Tuning a nanobody against a Bacillota cupin

The starting design is a 120-residue nanobody that sits mainly against loops of its target, a cupin from Bacillota, using CDR2, CDR3 and two framework residues. All structures and binding changes described here are a computer model's predictions, not experimental observations.

Target sequence, possibly one domain of the protein: MKKFVFKDYFHEPEGKISKRMLSKSDNVIAFVLNIAKGEILPGHTHLTSTLFLQVMEGNAKVITDGNETSLQVGELMQVEGPESLQVINCGEEVLRLFVTISPMGSEAFATDANV

Starting nanobody: EVQLVESGGGLVKPGGSLRLSCAASGFTSSIDIMAWFRQAPGKEREFVSAIYRDGSTYYADSVKGRFTISRDNAKNSLYLQMNSLRAEDTAVYYCAAERLTVLGGELLYWGQGTLVTVSS

In silico complex, binder last:
């Protein structure tokens, strides 16, 4: 059993986006994305996985295969692998997202990053 | 210019077999993921199978045990062996390819498709 505190993964982006891993395994990866005000998580896929996306802080505009929806604190999205996922920080503060991806797909997805 | 060209589609009876191929060209670096999708008339495109450069494979539940994906990294070629075909497998089959980043699969390239018809 492992316990996490989400705020420990709330990183201030130096550029556009900061990704901080909570957990990595073949069955599931979990991380926080920190997206600066006015910035965008570019369209991408996780072809072999199911993704859950939850807003921890801020407000998001989420685009999946060209279909736009809003996402705010208390709301969760499920994105299937072939769906392209783009996220726009449409709020006034850093957007903090909790993301799980199952199965892992690629080890490339399971690393800390600053972009 | 990146190109993906599918081949091997055709008409086959239920219970039969068919082997699809996809040739990839125009890539300046290694292709991280190659995949098959299909689209039946009046339906959305759906995932069939994928294979990573390291050989790891994934299958949709509807095709597990009947379809086998493989790739030849030296030729940038992708294959789908389809056995025990059913009428519901009738679709246009598309080859797809991606490069990976830490944020996910970047820039999904698509072929033009090859038609598979399963009919008595």

Numbering runs sequentially along each chain, without an antibody scheme. In the binder's CDR3, Glu98 hydrogen bonds to target Thr45, while the backbones of Val102, Leu103 and Gly105 bond to target Lys19, His44 and Thr45, respectively. Binder Leu100 rests on target Phe109, and binder Leu103 on target Leu41 and Val115. In CDR2, Tyr52 and Tyr58 meet target Thr48, as does framework Phe47, while framework Phe37 lies against target Leu47 and Pro82. This is the first working design, and every mutation is in the binder.

1. Q: What does Glu98Gln/Arg99Lys do in CDR3? A: Computed binding goes up, and this variant becomes the working design. Gln98 keeps the hydrogen bond to target Thr45 but stops packing against target Leu47, while neither residue at 99 makes steady contact. A neutral amide may suit this spot better than a charge, though this pair cannot apportion the credit.

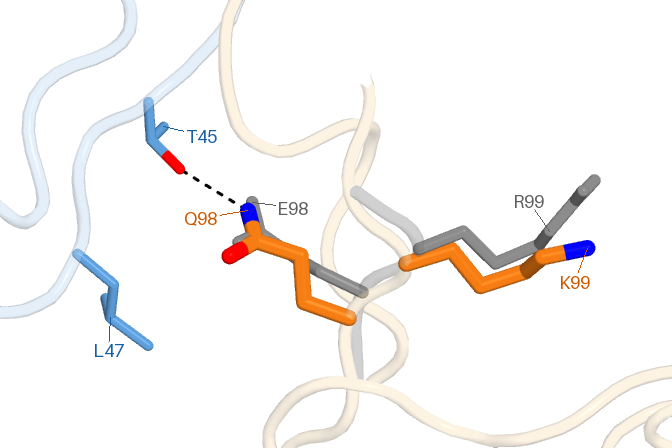
Glu98Gln/Arg99Lys near target Thr45 and Leu47, with old side chains gray, new ones orange and target residues blue. Here and below, any dashes link polar atoms that lie close in one sampled model; some don't hold up in repeat predictions, and the text doesn't count them.

2. Q: How does Gly105Ser, further along CDR3, fare? A: It is a poorer predicted binder. Serine bonds to the backbone of target Thr45, replacing glycine's backbone-to-backbone link. Binder Leu103 gains contact with target Ile17 but loses its bond to target His44, suggesting that even a small side chain shifts the loop.

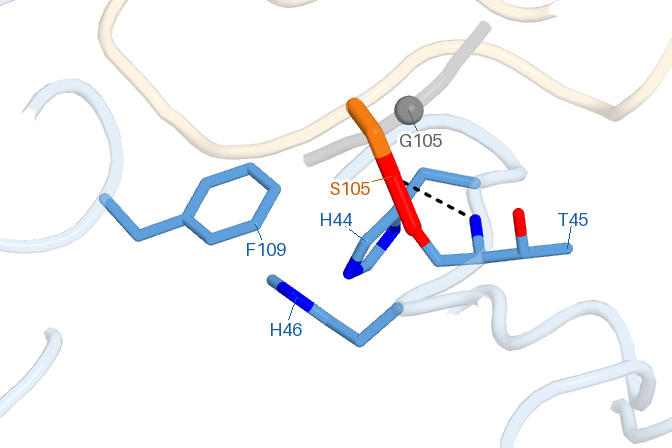
Gly105Ser beside target His44, Thr45, His46 and Phe109.

3. Q: What follows from Gln98Glu/Gly105Ala? A: Computed binding goes down. Both positions keep their hydrogen bonds to target Thr45, and Glu98 regains packing against target Leu47, so the contacts do not explain the decline. The restored charge, the added methyl group or both could be responsible.

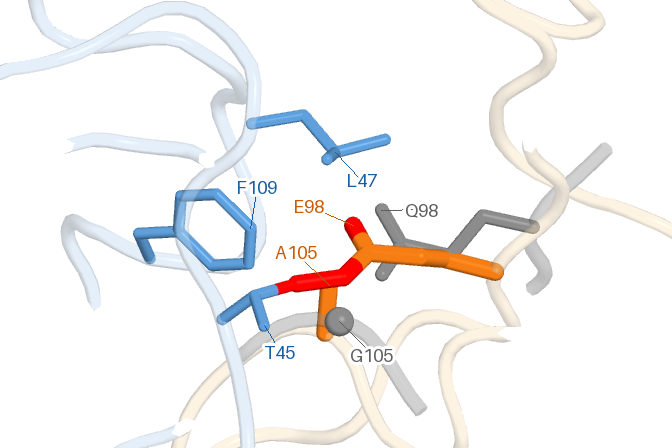
Gln98Glu/Gly105Ala with target Thr45, Leu47 and Phe109.

4. Q: What happens when Leu103Asn puts an amide in the middle of CDR3? A: It is predicted to be strongly deleterious. Leucine lies against target Leu41 and Val115, whereas the variant cannot be placed reliably on the target. Asparagine is similar in size but polar, probably a poor match for these greasy neighbours.

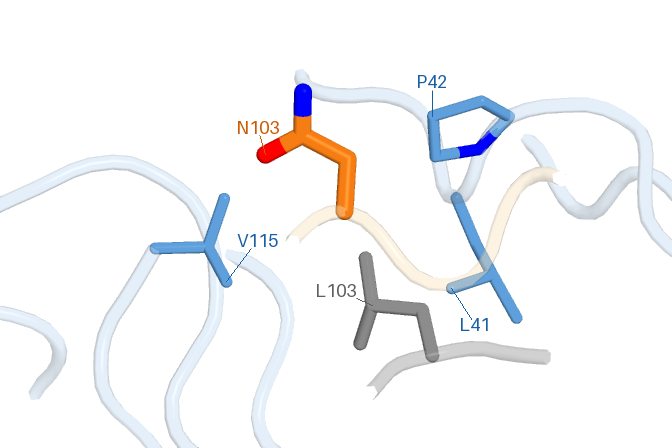
Leu103Asn laid onto the earlier pose, near target Leu41, Pro42 and Val115.

5. Q: And Val102Ile/Leu103Ile, in the same stretch? A: The pair is predicted to be about neutral and is not kept. Ile102 retains the backbone bond to target Lys19 but leaves target Ala113. Ile103 holds target Leu41 and Val115, adds packing with Pro42 and His44, and moves its backbone bond from His44 to His46. Binder Tyr52 loses target Ser106. With hydrophobic character preserved, gains and losses seem to cancel.

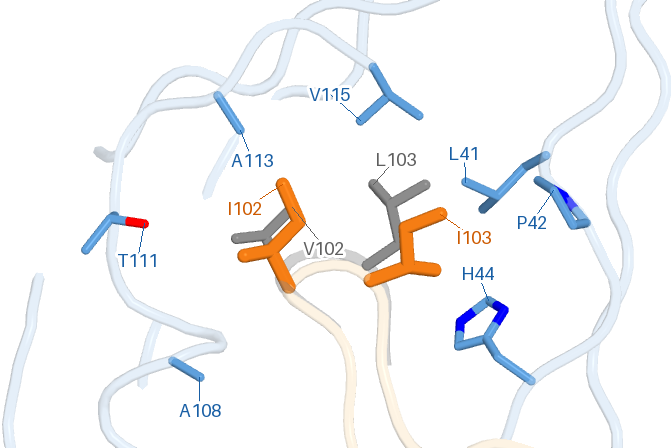
Val102Ile/Leu103Ile among target Leu41, Pro42, His44, Ala113 and Val115.

6. Q: What does Tyr52Arg/Val102Ile do across CDR2 and CDR3? A: Computed binding goes down sharply, and no dependable pose emerges. In the working design, Tyr52 bonds to target Thr48 and lies against target Thr48, Gly105 and Ser106. Trading that ring for a flexible cation is the likelier cause, since Val102Ile appeared in a neutral pair, but neither mutation is isolated.

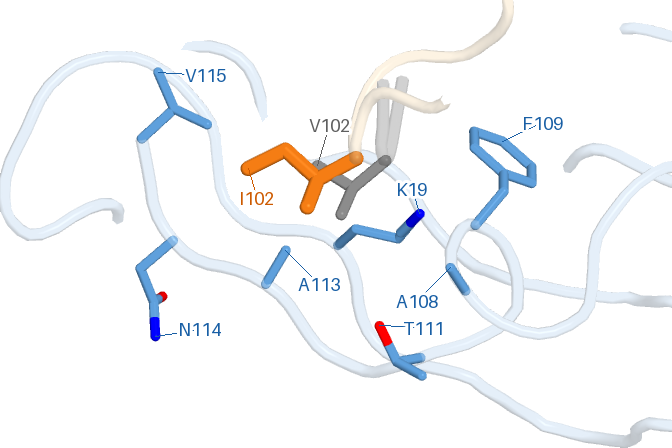
Val102Ile near target Lys19, Phe109, Ala113 and Val115.

7. Q: How do two alanines, Tyr58Ala/Gly105Ala, compare with the working design? A: They make a much poorer predicted binder, whose placement is uncertain. One removes the CDR2 ring that covers target Thr48 and Pro103, and the other restricts the CDR3 backbone beside target Thr45. Either could contribute.

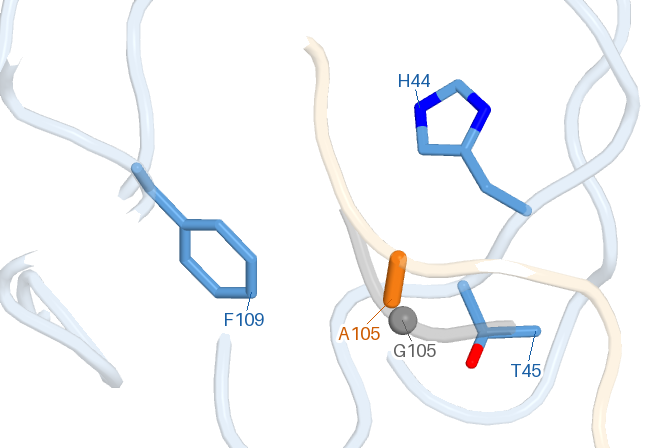
Gly105Ala beside target His44, Thr45 and Phe109.

8. Q: What about Gly105Leu by itself? A: Computed binding goes far down. Glycine pairs its backbone with that of target Thr45, but with leucine the model settles on no trustworthy arrangement. Such a close approach may leave no room for a branched side chain.

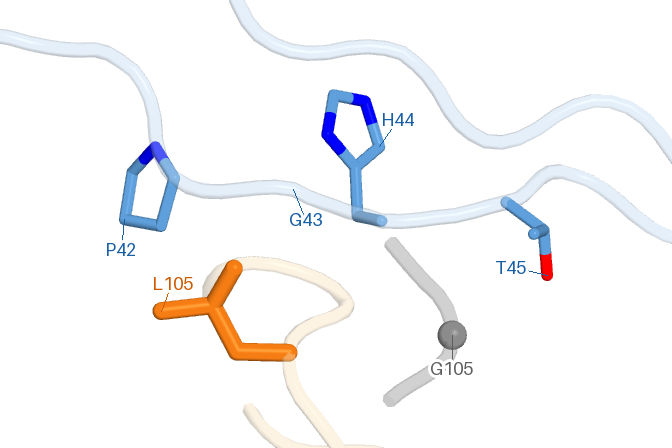
Gly105Leu laid onto the earlier pose, by target Pro42, Gly43, His44 and Thr45.

9. Q: What comes of exchanging rings in CDR2 with Tyr52His? A: The mutation is predicted to be deleterious. Histidine bonds to the backbone of target Gly105, but gives up tyrosine's packing and its bond to target Thr48. Binder Phe47 also loses that threonine. The smaller ring apparently cannot span the same surface.

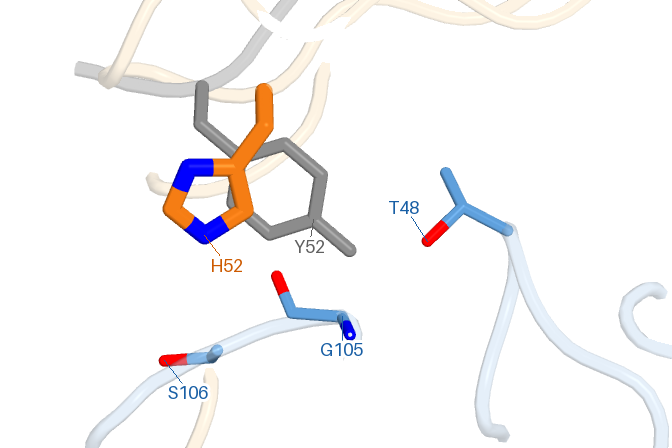
Tyr52His with target Thr48, Gly105 and Ser106.

10. Q: How does Gly104Tyr in CDR3 fare? A: The variant is a poorer predicted binder. Glycine only grazes the target, whereas tyrosine presses against target Leu41, Pro42 and His44. Binder Leu103, however, loses its backbone bond to His44 while picking up target Ile17. The extra packing seems to come at the cost of backbone alignment.

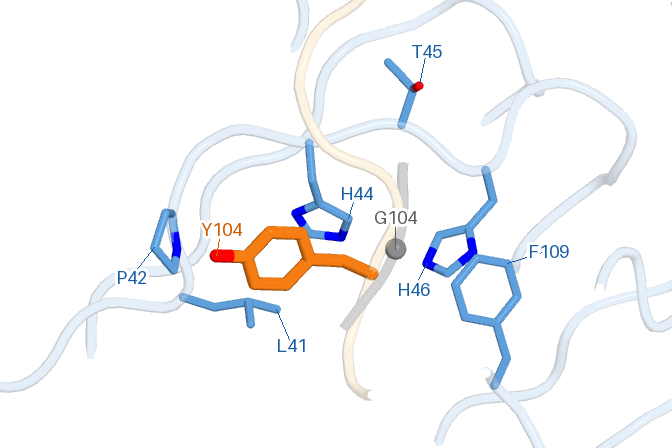
Gly104Tyr among target Leu41, Pro42, His44 and Thr45.

11. Q: What does Leu107Pro do late in CDR3? A: Computed binding goes up, and the mutation joins the working design. Leucine has no steady target contact, and proline merely brushes target Gly43, while binder Phe47 gains packing with target Leu47. Proline restricts the backbone, so it may steady the loop in a useful shape.

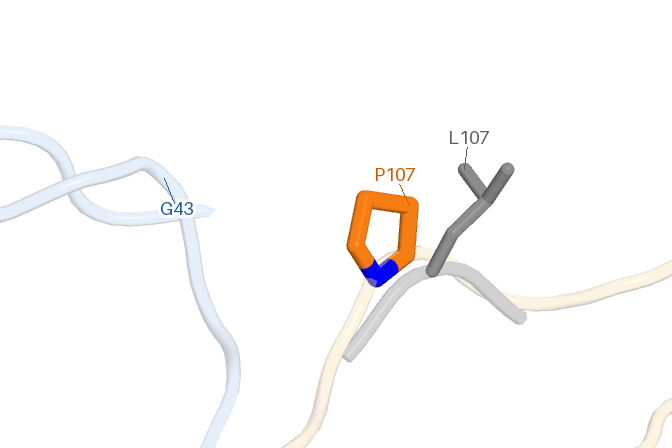
Leu107Pro near target Gly43.

12. Q: What is the effect of Tyr52Asn/Leu103Thr? A: The pair is predicted to be highly deleterious, leaving no reliable pose. Smaller polar residues replace both the ring beside target Thr48 and the leucine against target Leu41 and Val115. Lost packing is plausible at either site, but their shares cannot be separated.

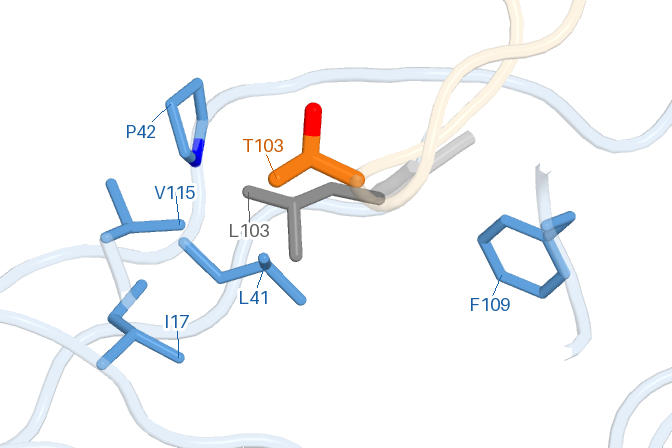
Leu103Thr near target Ile17, Leu41, Pro42, Phe109 and Val115.

13. Q: What happens with Gln98Glu alone? A: Computed binding goes down steeply. Glutamate keeps the bond to target Thr45 and packs against target Leu47, which gains contact with binder Leu108 and loses binder Phe47. With Lys99 unchanged, this isolates a preference for glutamine, perhaps because shielding a charge from water beside a leucine is costly.

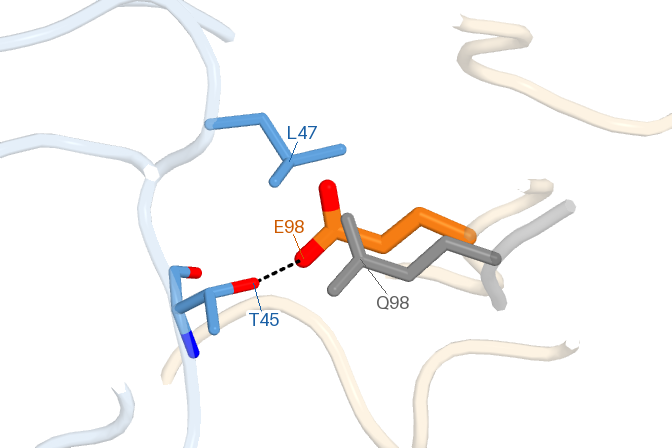
Gln98Glu beside target Thr45 and Leu47.

14. Q: How does Gly105Pro fare in CDR3? A: It gives a far poorer predicted binder that cannot be positioned with confidence. Proline lacks a backbone amide hydrogen and cannot adopt many of glycine's conformations. Either difference could upset the backbone pairing with target Thr45.

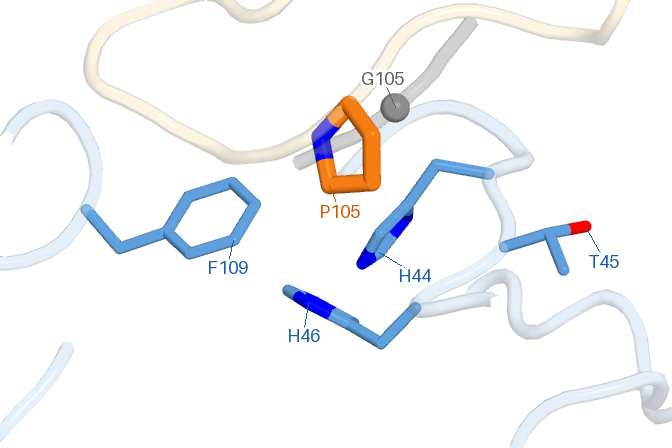
Gly105Pro with target His44, Thr45, His46 and Phe109.

15. Q: What does Ile33Leu do in CDR1? A: It is predicted to be beneficial and enters the working design. Both isomers touch target Leu47 only lightly, so the contacts offer no explanation. Moving the side chain's branch point might ease local packing.

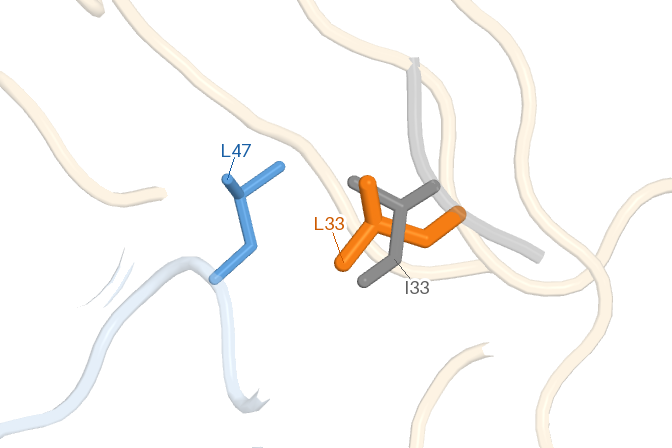
Ile33Leu near target Leu47.

16. Q: What follows from Leu33Phe/Gly105Asn? A: Computed binding goes down markedly. Phe33 lies against target Leu47 and Thr48, binder Phe47 shifts from the former to the latter, and binder Leu108 reaches target Leu47. Asn105 meets target Pro42, but binder positions 98 and 105 both lose their bonds to target Thr45. Whichever mutation is responsible, added packing appears not to replace those bonds.

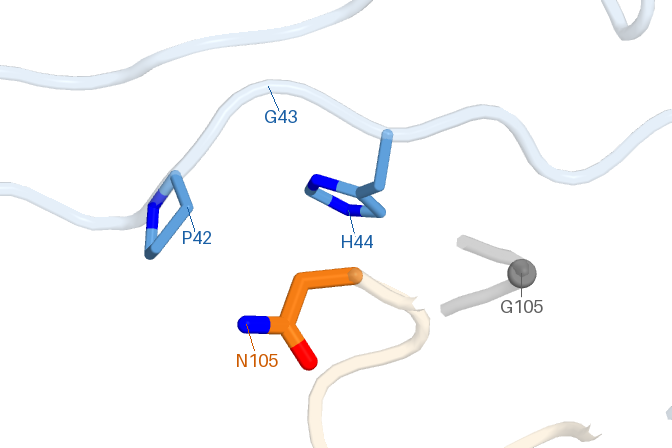
Gly105Asn near target Pro42, Gly43 and His44, with the old binder laid onto the new pose.

17. Q: And Gly104Asn in CDR3? A: This is a much poorer predicted binder. Asparagine settles against target His44, and binder Leu33 against target Leu47, but the backbone bonds from binder Leu103 and Gly105 to target His44 and Thr45 disappear. As with tyrosine, a side chain here seems to push the loop out of register.

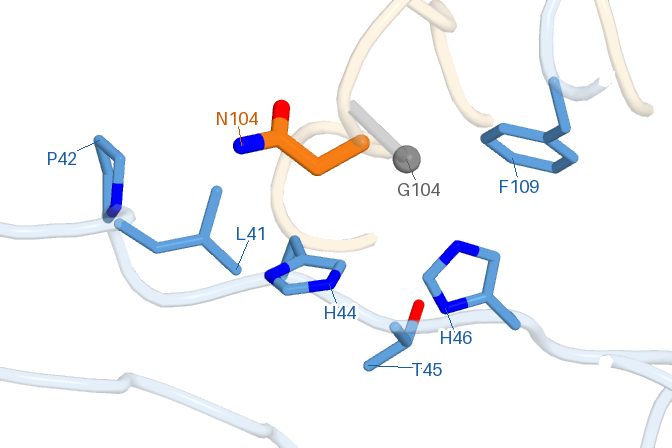
Gly104Asn beside target His44, Thr45, His46 and Phe109.

18. Q: What does Leu108Glu do near the end of CDR3? A: It is predicted to be strongly deleterious. Leucine only skims target Leu47, yet the variant has no convincing pose. A carboxylate may be unwelcome near that hydrophobic residue, as at binder position 98, or leucine may support the loop's own fold.

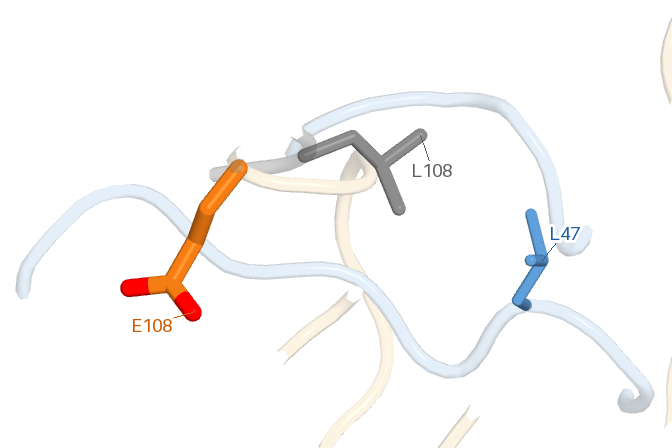
Leu108Glu laid onto the earlier pose, near target Leu47.

19. Q: How does Gly105Ser fare now that Leu33 and Pro107 are in the binder? A: Computed binding goes far down. Serine again bonds to the backbone of target Thr45 in place of the backbone pairing, and binder Leu103 again loses its bond to target His44. New packing between binder Leu33 and target Leu47 evidently does not compensate.

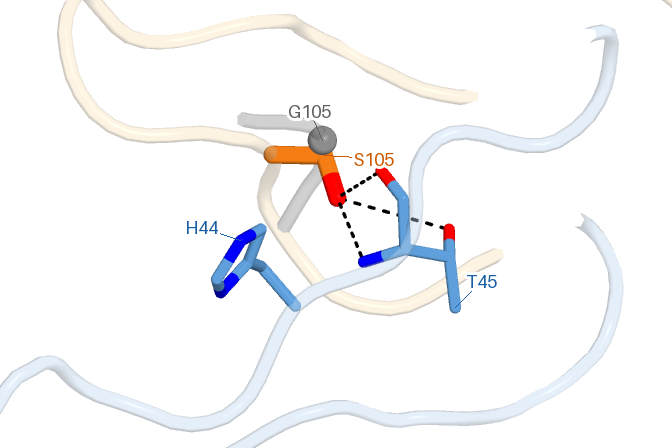
Gly105Ser beside target His44 and Thr45.

The best design overall is variant 15, carrying Ile33Leu/Glu98Gln/Arg99Lys/Leu107Pro. It is a far better predicted binder than the start, and its interface is modelled with confidence.

Final sequence: EVQLVESGGGLVKPGGSLRLSCAASGFTSSIDLMAWFRQAPGKEREFVSAIYRDGSTYYADSVKGRFTISRDNAKNSLYLQMNSLRAEDTAVYYCAAQKLTVLGGEPLYWGQGTLVTVSS

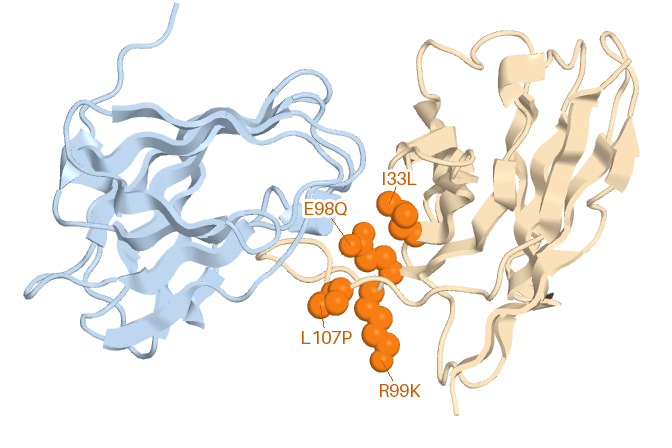
The final complex, with the target pale blue, the binder pale orange and the side chains of Ile33Leu/Glu98Gln/Arg99Lys/Leu107Pro as orange spheres.

Against this cupin, the predictions favor a CDR3 whose backbone bonds to target Lys19, His44 and Thr45, with glycines at binder positions 104 and 105 and a neutral glutamine at 98. Hydrophobic side chains surround those bonds: binder Leu100 on target Phe109, Val102 on target Ala113, and an aliphatic residue at 103 against target Ile17, Leu41 and Val115. Binder tyrosines 52 and 58 cover the region around target Thr48, while framework phenylalanines 37 and 47 meet target Leu47. Leucine at binder position 33 and proline at 107 are favored despite little direct contact.

The predictions disfavor glutamate near target Leu47, polar residues at binder position 103, replacing Tyr52, and extra packing bought at the expense of the backbone hydrogen bonds.